# Shaping a nanobody against a Brevundimonas protein

The surface this nanobody covers combines a strand near the start of the target's chain with neighbouring helical stretches, offering hydrophobic side chains, backbone groups and a few charges. The target is a tautomerase cis-CaaD-like domain-containing protein from Brevundimonas, possibly just one domain of it. Structures and binding outcomes alike are computed here, not measured.

Target sequence: MHSITLYLPGEVIEPRVPAGILATYVGALKERATIEFSAHSHAGVSGVIVVMIKPGQESRSWLVTGTPVQTEIRDSIEQAFEAVVAPNVSGGPVVFGLVFSAWGGGEPPPGMPMPIPESWNVLSGPEGRLMDDAFFNEVGMLPG

Starting nanobody: EVQLVESGGGLVQAGGSLRLSCVASGIDIGNGYMAWYRQPPGNERDWVATIEAVRTSYADSVKGRFTVSRDNAKNTLYLQMNSLEPEDTATYYCWDLWNNIWGQGTLVTVSS

In silico complex, binder last:
């Protein structure tokens, strides 16, 4: 695990979850990632694990990689992340990504962009769509 | 071994300016997610400003008056505070999300 990237501005996130609570949760996800990457064998990859927390301690995760990962490994990692108990958040979703490299993958590119999980594309037309609260609320309703 | 140390607090008259510094050791702050918080006397700790790789964000109460920045060569986070008001009186803390580390705080007192 290398860094965190935000899908919502800090001014949106700060009133929704206390800083110490968010950092503790991110720490737990970092530990879980170490376990999960060690449990699998794969060619080197880098990417972002996108995490959304919703009110009610619900979480969703999406593994986004530069090269495809087998569905079984992706699902195992995403389910493991979703099993980490999420904090309570209020006022709306909290969305971020954890930038990683695994299995001898190279370092992620500097300033890695905010990759969009493929499953989110059903919510956008060819013109694209603003990633605001309305967008992320619809993301949370996508099948899982 | 990882430490954040704030400095630059003090007594200032309303309308004045201060620059706070937060020096990191044991980590490279790079483009990390860092923030300034403040705790007014007898109150809870409030968010002030956030800096990350591509943007800065501010609480409504400080927008236009405060600026967060960093100098990676000095491994230091800054908060420039202008047009200070008595309501800005607080202990100011810097925070690093990735390591979940807080500084000890630096007291800012704004007199009317």
């Amino acid at each position: 695990m290398h860094s965190i990237t935000l899908y919502l501005p800090g001014e949106v996130i700060e009133p929704r979850v206390p800083a110490g609570i968010l950092a503790t949760y991110v720490g737990a996800l970092k530990e879980r990632a170490t376990i999960e990457f060690s449990a699998h064998s794969h060619a080197g990859v880098s990417g972002v694990i996108v995490v959304m927390i919703k009110p009610g301690q619900e979480s969703r995760s999406w593994l986004v990689t530069g090269t495809p990962v087998q569905t079984e490994i992706r699902d195992s990692i995403e389910q493991a992340f979703e099993a980490v108990v999420a904090p309570n958040v209020s006022g709306g979703p909290v969305v971020f990504g954890l930038v990683f490299s695994a299995w001898g993958g190279g370092e992620p590119p500097p300033g890695m962009p905010m990759p969009i999980p493929e499953s989110w594309n059903v919510l956008s037309g060819p013109e694209g769509r603003l990633m605001d609260d309305a967008f992320f609320n619809e993301v949370g309703m996508l099948p899982g | 071994e990882v430490q954040l140390v704030e400095s630059g607090g003090g007594l200032v008259q309303a309308g004045g300016s201060l620059r706070l510094s937060c020096v990191a050791s044991g980590i490279d702050i790079g483009n990390g997610y860092m923030a300034w918080y403040r705790q007014p006397p007898g109150n809870e700790r409030d968010w002030v400003a956030t800096i990350e790789a591509v943007r800065t964000s501010y609480a409504d109460s400080v927008k236009g008056r405060f600026t967060v920045s960093r100098d990676n060569a000095k491994n230091t986070l800054y908060l420039q505070m202008n047009s200070l008001e008595p309501e800005d009186t607080a202990t100011y803390y810097c925070w690093d999300l990735w390591n979940n580390i807080w500084g000890q705080g630096t007291l800012v007192t704004v007199s009317s």

Residues are numbered sequentially along each chain, not by an antibody scheme, and the CDRs are the nanobody's three binding loops. Each step mutates the best design so far and is compared with it.

## 1. Positions 33 and 100

Do valine in place of Tyr33 and leucine in place of Asn100 leave binding intact?

Result: No, they are predicted to impair it severely. The binder's Tyr33, in CDR1, rests against target Ile4 and Leu6, while its Asn100, in CDR3, meets target Ala23. The variant cannot be placed reliably. Valine may be too short to reach the strand, but either mutation could be responsible, and neither is kept.

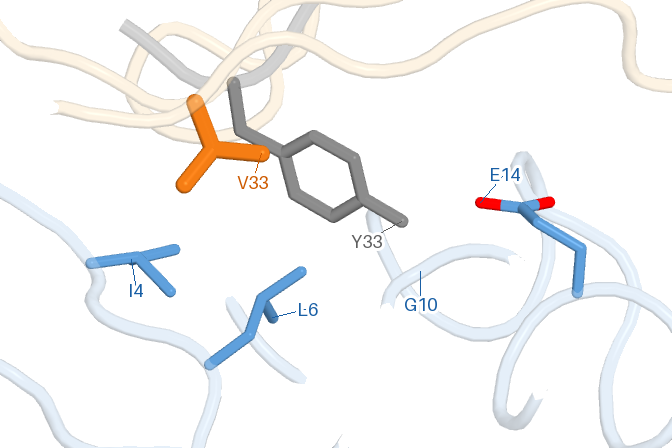
Valine in place of Tyr33 near target Ile4, Leu6, Gly10 and Glu14, with old side chains gray, new ones orange and target residues blue throughout the close-ups. Throughout, dashed lines are the polar contacts of just the one model drawn; the text goes by what most predictions agree on, which may be fewer bonds.

## 2. Positions 55 and 57

With asparagine in place of Arg55 and threonine in place of Ser57, is binding tightened or loosened?

Result: Greatly loosened, by the look of the prediction. In CDR2, Arg55 hydrogen-bonds to the backbone of target Leu6 and lies against Pro9, while Ser57 sits on target Gly10. No trustworthy complex emerges. Asparagine has less reach and threonine more bulk, so either might disturb this fit.

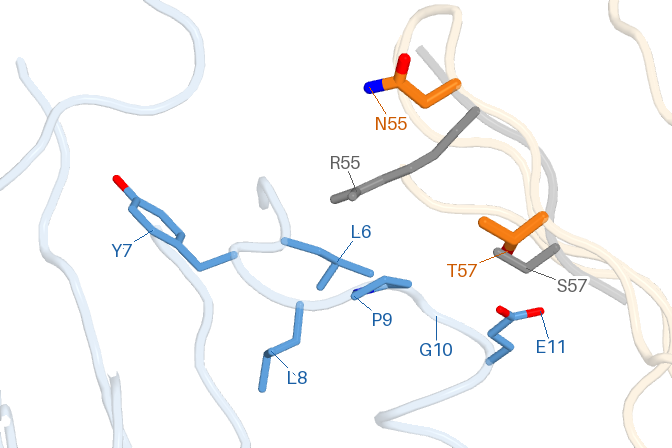
Asparagine in place of Arg55 and threonine in place of Ser57, beside target Leu6 through Glu11.

## 3. Positions 97 and 98

Can you order phenylalanine in place of both Leu97 and Trp98 without worrying about losing binding?

Result: No, predicted binding drops sharply. In CDR3, Leu97 nestles against target Ile4, Leu22 and Val26. Trp98 spans target Met1 through Ile4, Val26, Lys30 and Leu98, and makes a backbone hydrogen bond with Lys30. The variant finds no dependable position, suggesting that this patch needs the right shapes as well as hydrophobicity.

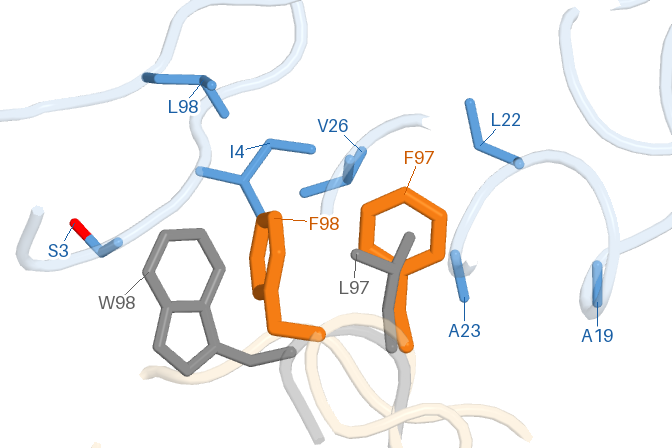
Phenylalanine in place of Leu97 and Trp98, overlaid on the earlier pose near target Ile4, Leu22 and Val26.

## 4. Position 31

What is the expected effect of aspartate in place of Asn31?

Result: Essentially none is expected. Neither side chain holds a lasting contact with the target from this CDR1 position, which may be why the charge is tolerated. Elsewhere, the binder's Ser57 gains a hydrogen bond to the backbone of target Glu11, and its Tyr33 loses target Ile4. The starting design remains the best so far.

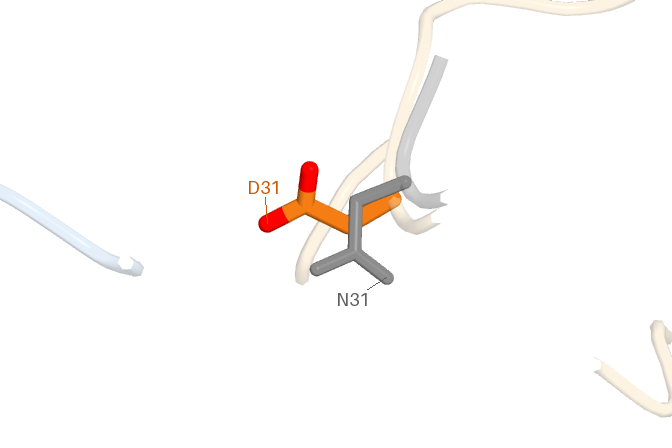
Aspartate in place of Asn31, with no target residue close enough to draw.

## 5. Positions 33 and 52

Are histidine in place of Tyr33 and aspartate in place of Glu52 expected to enhance or reduce affinity?

Result: They are expected to reduce it greatly. Tyr33 and the CDR2 residue Glu52 both lean on target Leu6, and the variant's placement is uncertain. Both replacements are shorter, so together they may leave that hydrophobic side chain poorly covered.

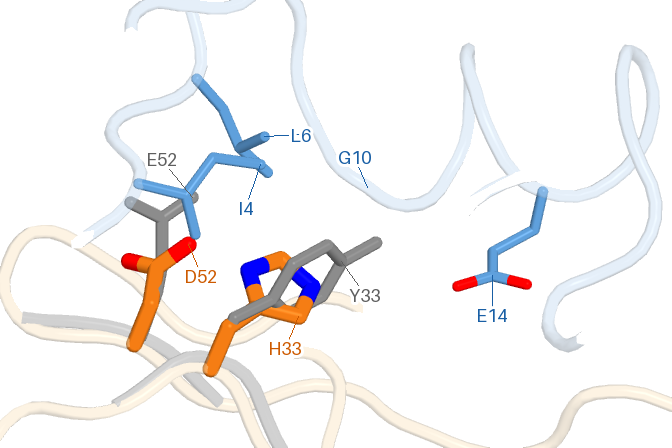
Histidine in place of Tyr33 and aspartate in place of Glu52, overlaid on the earlier pose near target Ile4 and Leu6.

## 6. Position 98

Does binding get worse or better with serine in place of Trp98?

Result: Much worse, according to the model. This lone mutation removes the broad ring system lying across the target's first four residues, Val26 and Lys30, and no convincing complex forms. A small polar side chain presumably cannot fill that space, which marks Trp98 as an anchor.

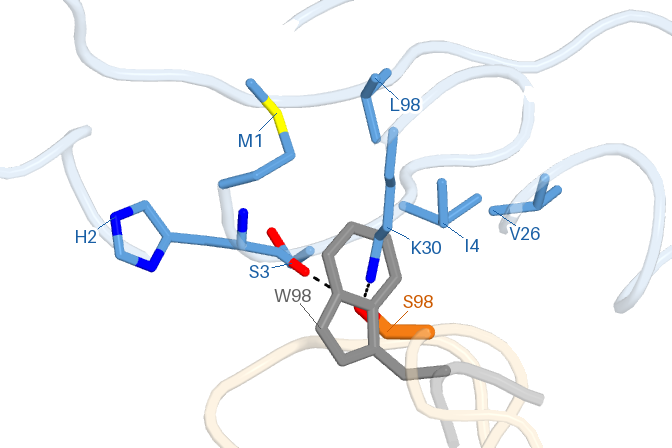
Serine in place of Trp98, near target Met1 through Ile4, Val26, Lys30 and Leu98.

## 7. Position 99

Does aspartate in place of Asn99 leave binding intact?

Result: Yes, and it is predicted to improve it. This CDR3 position makes no persistent target contact before or after, so contacts do not explain the gain. A negative charge might suit the vicinity of target Lys30, but that is conjecture. Asp99 is carried forward in the new best design so far.

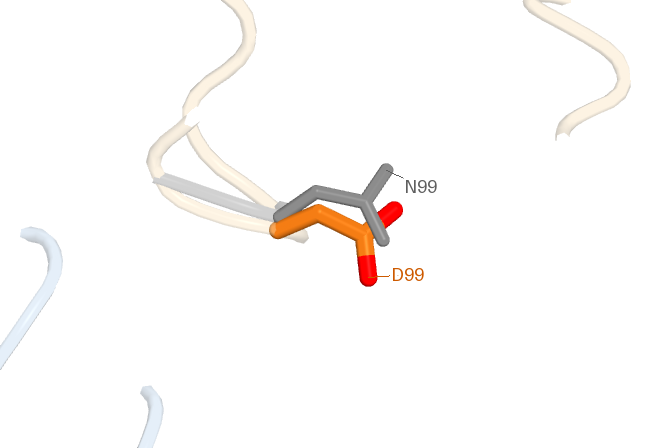
Aspartate in place of Asn99, with no target residue close enough to draw.

## 8. Positions 31 and 98

With aspartate in place of Asn31 and phenylalanine in place of Trp98, is binding tightened or loosened?

Result: Much loosened, the prediction suggests. Phe98 keeps most of tryptophan's partners but loses target Val26, as does the binder's Leu97. The binder's Tyr33 also loses target Ile4, and its Tyr37 no longer hydrogen-bonds to target Glu14.

Two new links fail to compensate: Asp31 hydrogen-bonds to the backbone of target Gly111, which asparagine only grazed, and Asp99 forms a salt bridge with target Lys30. Since Asp31 alone was neutral in step 4, the smaller ring is the likelier cause.

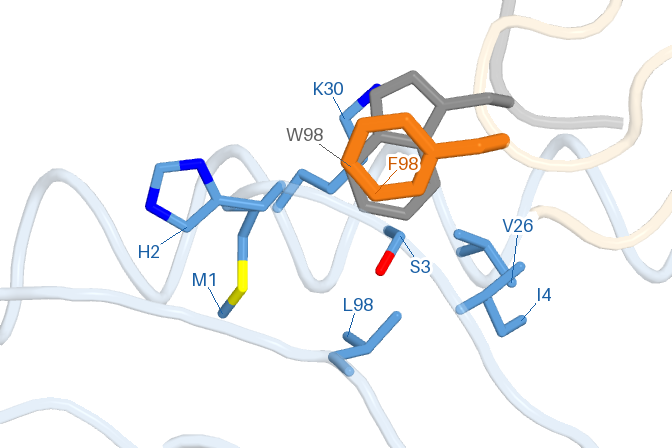
Phenylalanine in place of Trp98, near target Met1 through Ile4, Val26, Lys30 and Leu98.

## 9. Positions 33 and 52

Can you safely order arginine in place of Tyr33 with aspartate in place of Glu52?

Result: No, computed binding falls steeply, and the variant has no reliable placement. Arginine brings a charge where tyrosine met the hydrophobic target residues Ile4 and Leu6, plausibly a poor match. However, Asp52 is shared with step 5 and could account for both losses.

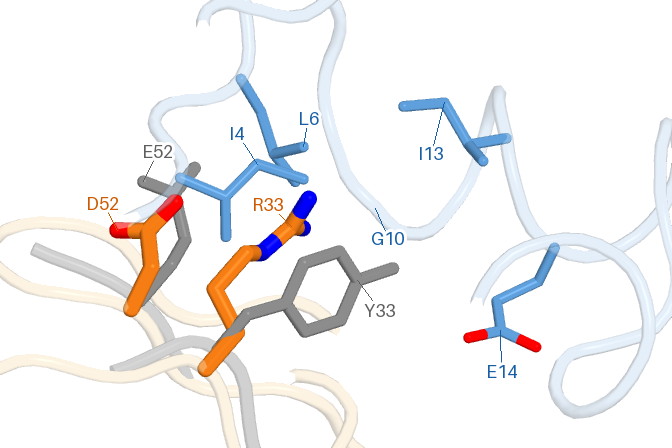
Arginine in place of Tyr33 and aspartate in place of Glu52, overlaid on the earlier pose near target Ile4, Leu6 and Ile13.

## 10. Position 57

What effect should threonine in place of Ser57 have on binding?

Result: It is expected to diminish binding greatly. In the best design so far, Ser57 fits against target Gly10 and Glu11 and hydrogen-bonds to the Gly10 backbone. Threonine keeps the hydroxyl, yet the model cannot settle on a complex. Its extra methyl group probably crowds the helix, and could alone explain step 2.

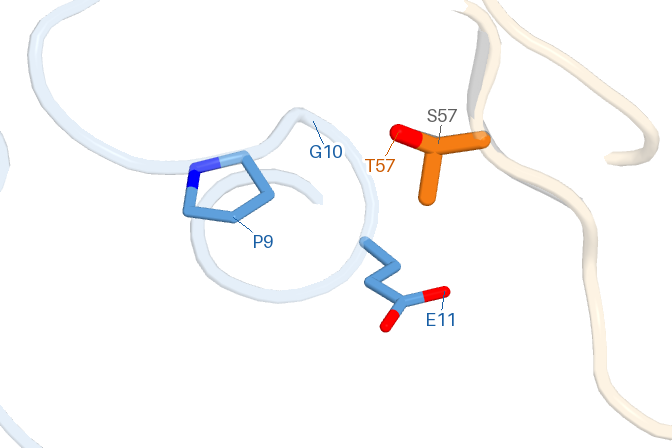
Threonine in place of Ser57, overlaid on the earlier pose near target Pro9, Gly10 and Glu11.

## 11. Positions 97 and 98

With Asp99 now present, is phenylalanine in place of both Leu97 and Trp98 expected to enhance or reduce affinity?

Result: A large reduction is expected, as in step 3. Leu97 here touches target Ile4, Leu22, Ala23 and Val26, beside the broad footprint of Trp98. The paired phenylalanines again yield no credible complex, so Asp99 does not rescue them.

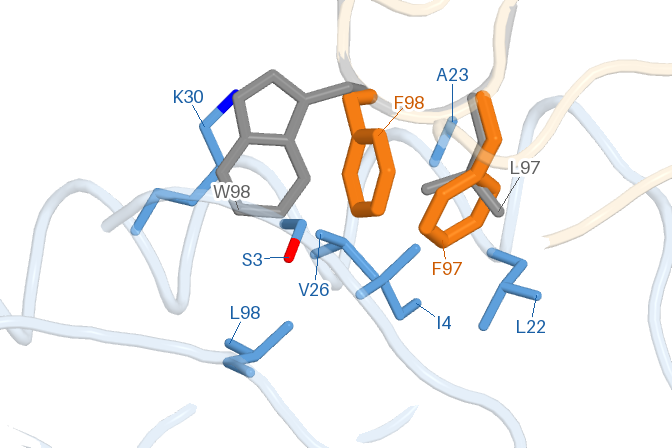
Phenylalanine in place of Leu97 and Trp98, overlaid on the earlier pose near target Ile4, Leu22, Ala23, Val26 and Lys30.

## 12. Positions 31 and 33

Does binding get worse or better with leucine in place of Asn31 and tryptophan in place of Tyr33?

Result: Worse, most likely, in the model. Trp33 retains target Ile4 and Leu6 and reaches Ile13 and Leu22 too, while Leu31 gives up asparagine's faint contact with target Pro110 and Gly111. More contact need not mean a better fit: the larger ring may be cramped, or leucine may be unfavorably exposed.

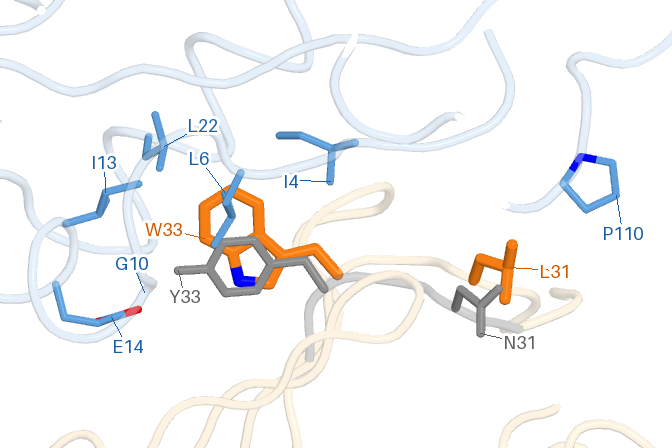
Leucine in place of Asn31 and tryptophan in place of Tyr33, near target Ile4, Leu6, Ile13, Leu22 and Pro110.

## 13. Positions 31 and 52

Do aspartate in place of Asn31 and glutamine in place of Glu52 leave binding intact?

Result: Yes, and predicted binding improves. Where Glu52 simply rested on target Leu6, Gln52 hydrogen-bonds to the backbone of Ile4 and Leu6 and touches Met112. Its neutral amide can both donate and accept hydrogen bonds, which suits a strand's backbone. Asp31 only brushes target Gly111 and Met112, so glutamine probably contributes more, though it is not tested alone.

The gain comes despite three lost binder contacts: Tyr33 with target Ile4, Leu97 with target Leu22, and Lys63's salt bridge to target Glu11. Both mutations are carried forward.

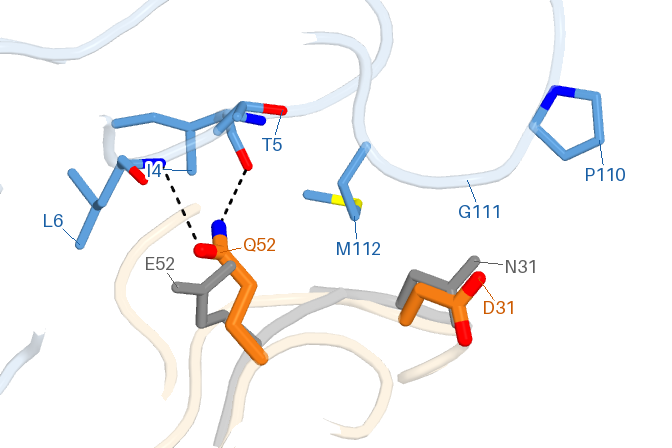
Aspartate in place of Asn31 and glutamine in place of Glu52, near target Ile4 through Leu6 and Pro110 through Met112.

## 14. Position 57

With glutamate in place of Ser57, is binding tightened or loosened?

Result: Drastically loosened, going by the prediction. Ser57 now hydrogen-bonds to both target Glu11 and the Gly10 backbone, whereas the variant cannot be positioned with confidence. Glutamate may be repelled by Glu11, but since neutral threonine also fares badly, limited room is the simpler shared explanation.

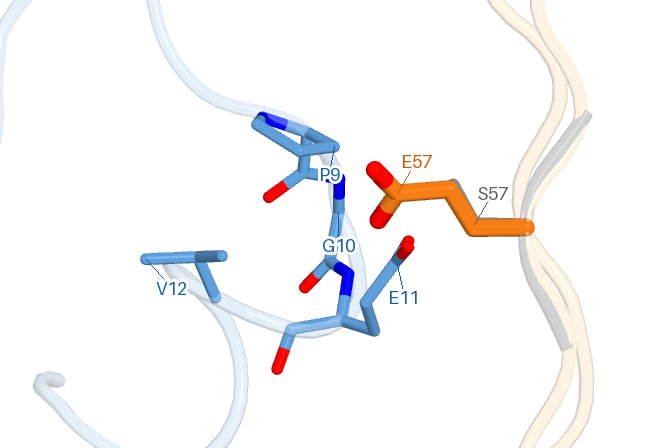
Glutamate in place of Ser57, overlaid on the earlier pose near target Pro9 through Val12.

## 15. Position 53

Can you order glycine in place of Ala53 without fear of losing binding?

Result: Yes, modelled binding should improve. Both residues only skim target Met112, and the binder's Gln52 loses its hydrogen bond to target Ile4, so contacts offer no explanation. Glycine may let CDR2 adopt a more comfortable backbone shape. Gly53 joins the best design so far.

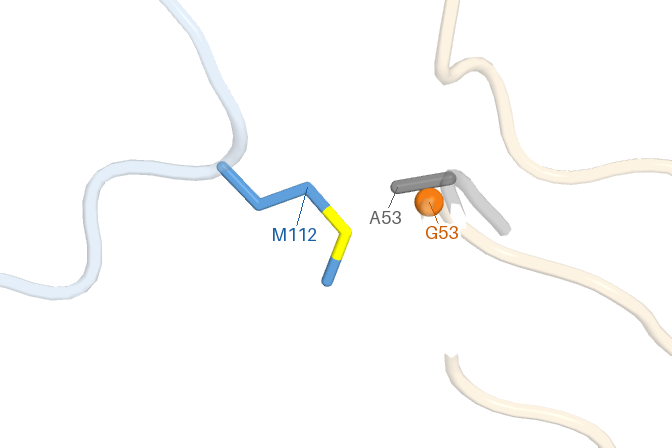
Glycine in place of Ala53, beside target Met112.

## 16. Positions 52 and 57

What is the expected effect of methionine in place of Gln52 and threonine in place of Ser57?

Result: Binding is expected to diminish greatly, with no dependable complex. Gln52 lies against target Thr5, Leu6 and Met112, and methionine cannot reproduce its hydrogen bond to the Leu6 backbone. Yet Thr57, facing target Gly10, was already damaging alone, so this step says little about methionine.

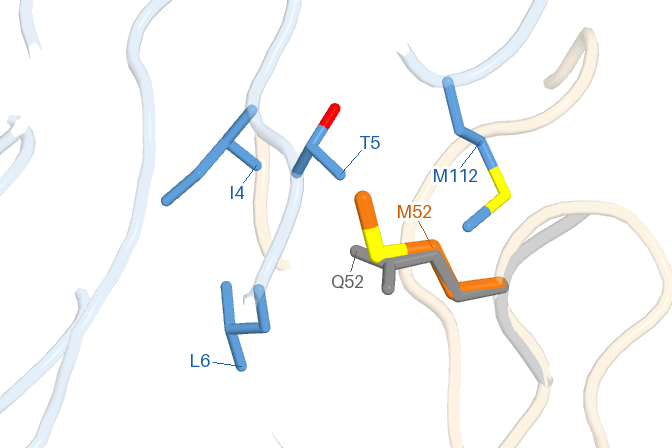
Methionine in place of Gln52, overlaid on the earlier pose near target Ile4, Thr5, Leu6 and Met112.

## 17. Positions 52 and 98

Are aspartate in place of Gln52 and serine in place of Trp98 expected to enhance or reduce affinity?

Result: They are expected to reduce it severely, and the variant's position is unresolved. Aspartate cannot donate a side-chain hydrogen bond to target Leu6, while serine removes the ring covering the target's first residues and Val26. Step 6 suggests that serine alone would suffice.

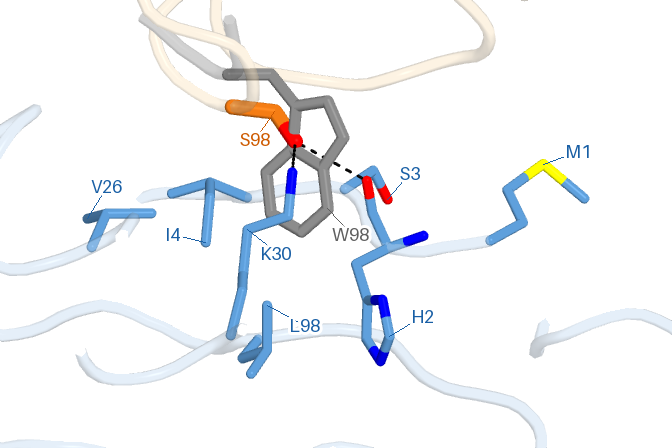
Serine in place of Trp98, near target Met1 through Ile4, Val26, Lys30 and Leu98.

## 18. Positions 32 and 54

Does binding get worse or better with lysine in place of Gly32 and isoleucine in place of Val54?

Result: Most likely neither, as computed. Neither position, in CDR1 and CDR2 respectively, engages the target consistently before or after, which may explain why larger side chains are tolerated. The mutations are not kept.

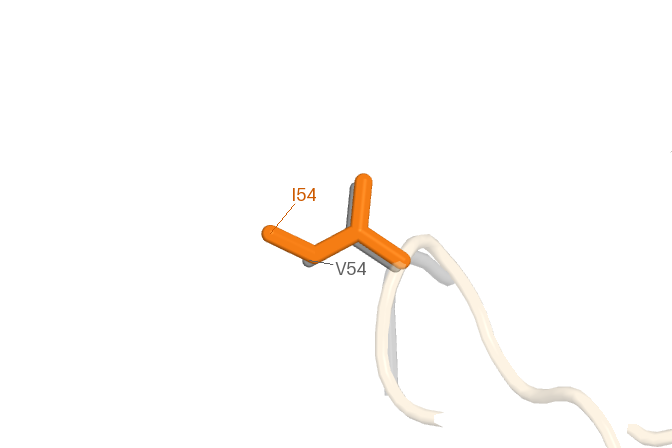
Isoleucine in place of Val54, with no target residue close enough to draw.

## What this target wants from a binder

The best design overall comes from step 15 and carries Asp31, Gln52, Gly53 and Asp99. Its modelled interface is confident, and its predicted binding is far better than the starting nanobody's.

Final nanobody: EVQLVESGGGLVQAGGSLRLSCVASGIDIGDGYMAWYRQPPGNERDWVATIQGVRTSYADSVKGRFTVSRDNAKNTLYLQMNSLEPEDTATYYCWDLWDNIWGQGTLVTVSS

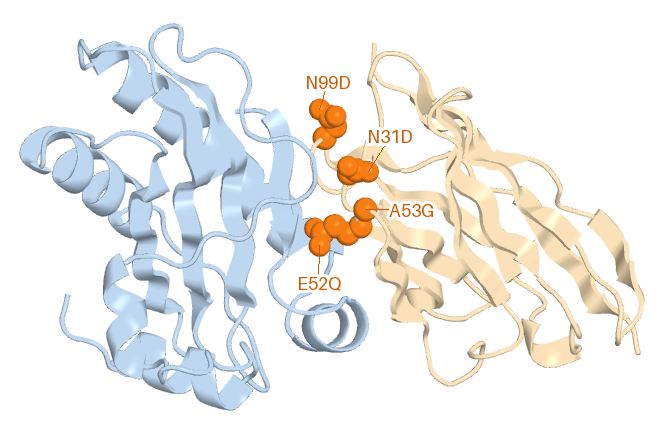
The final complex, with the target pale blue, the binder pale orange and side chains that differ from the start shown as orange spheres.

The predictions favor a hydrophobic CDR3 anchor: the broad ring of Trp98 across target Met1 through Ile4, Val26 and Lys30, with Leu97 beside it on target Ile4, Leu22 and Ala23. Around target Leu6, they favor the binder's Tyr33 for packing and its Gln52 and Arg55 for backbone hydrogen bonds, though these preferences rest on paired mutations. Against target Gly10 and Glu11, they favor the small hydroxyl side chain of Ser57.

The binder's Tyr37, Trp47 and Trp95 add aromatic cover over target Gly10, Glu11, Glu14 and Ala19, but are never varied. At the margins, Gly53 and Asp99 improve predicted binding without an evident contact to explain it.

The predictions argue against shrinking Trp98, enlarging Ser57 even by a methyl group, or assuming that extra contacts make a better design.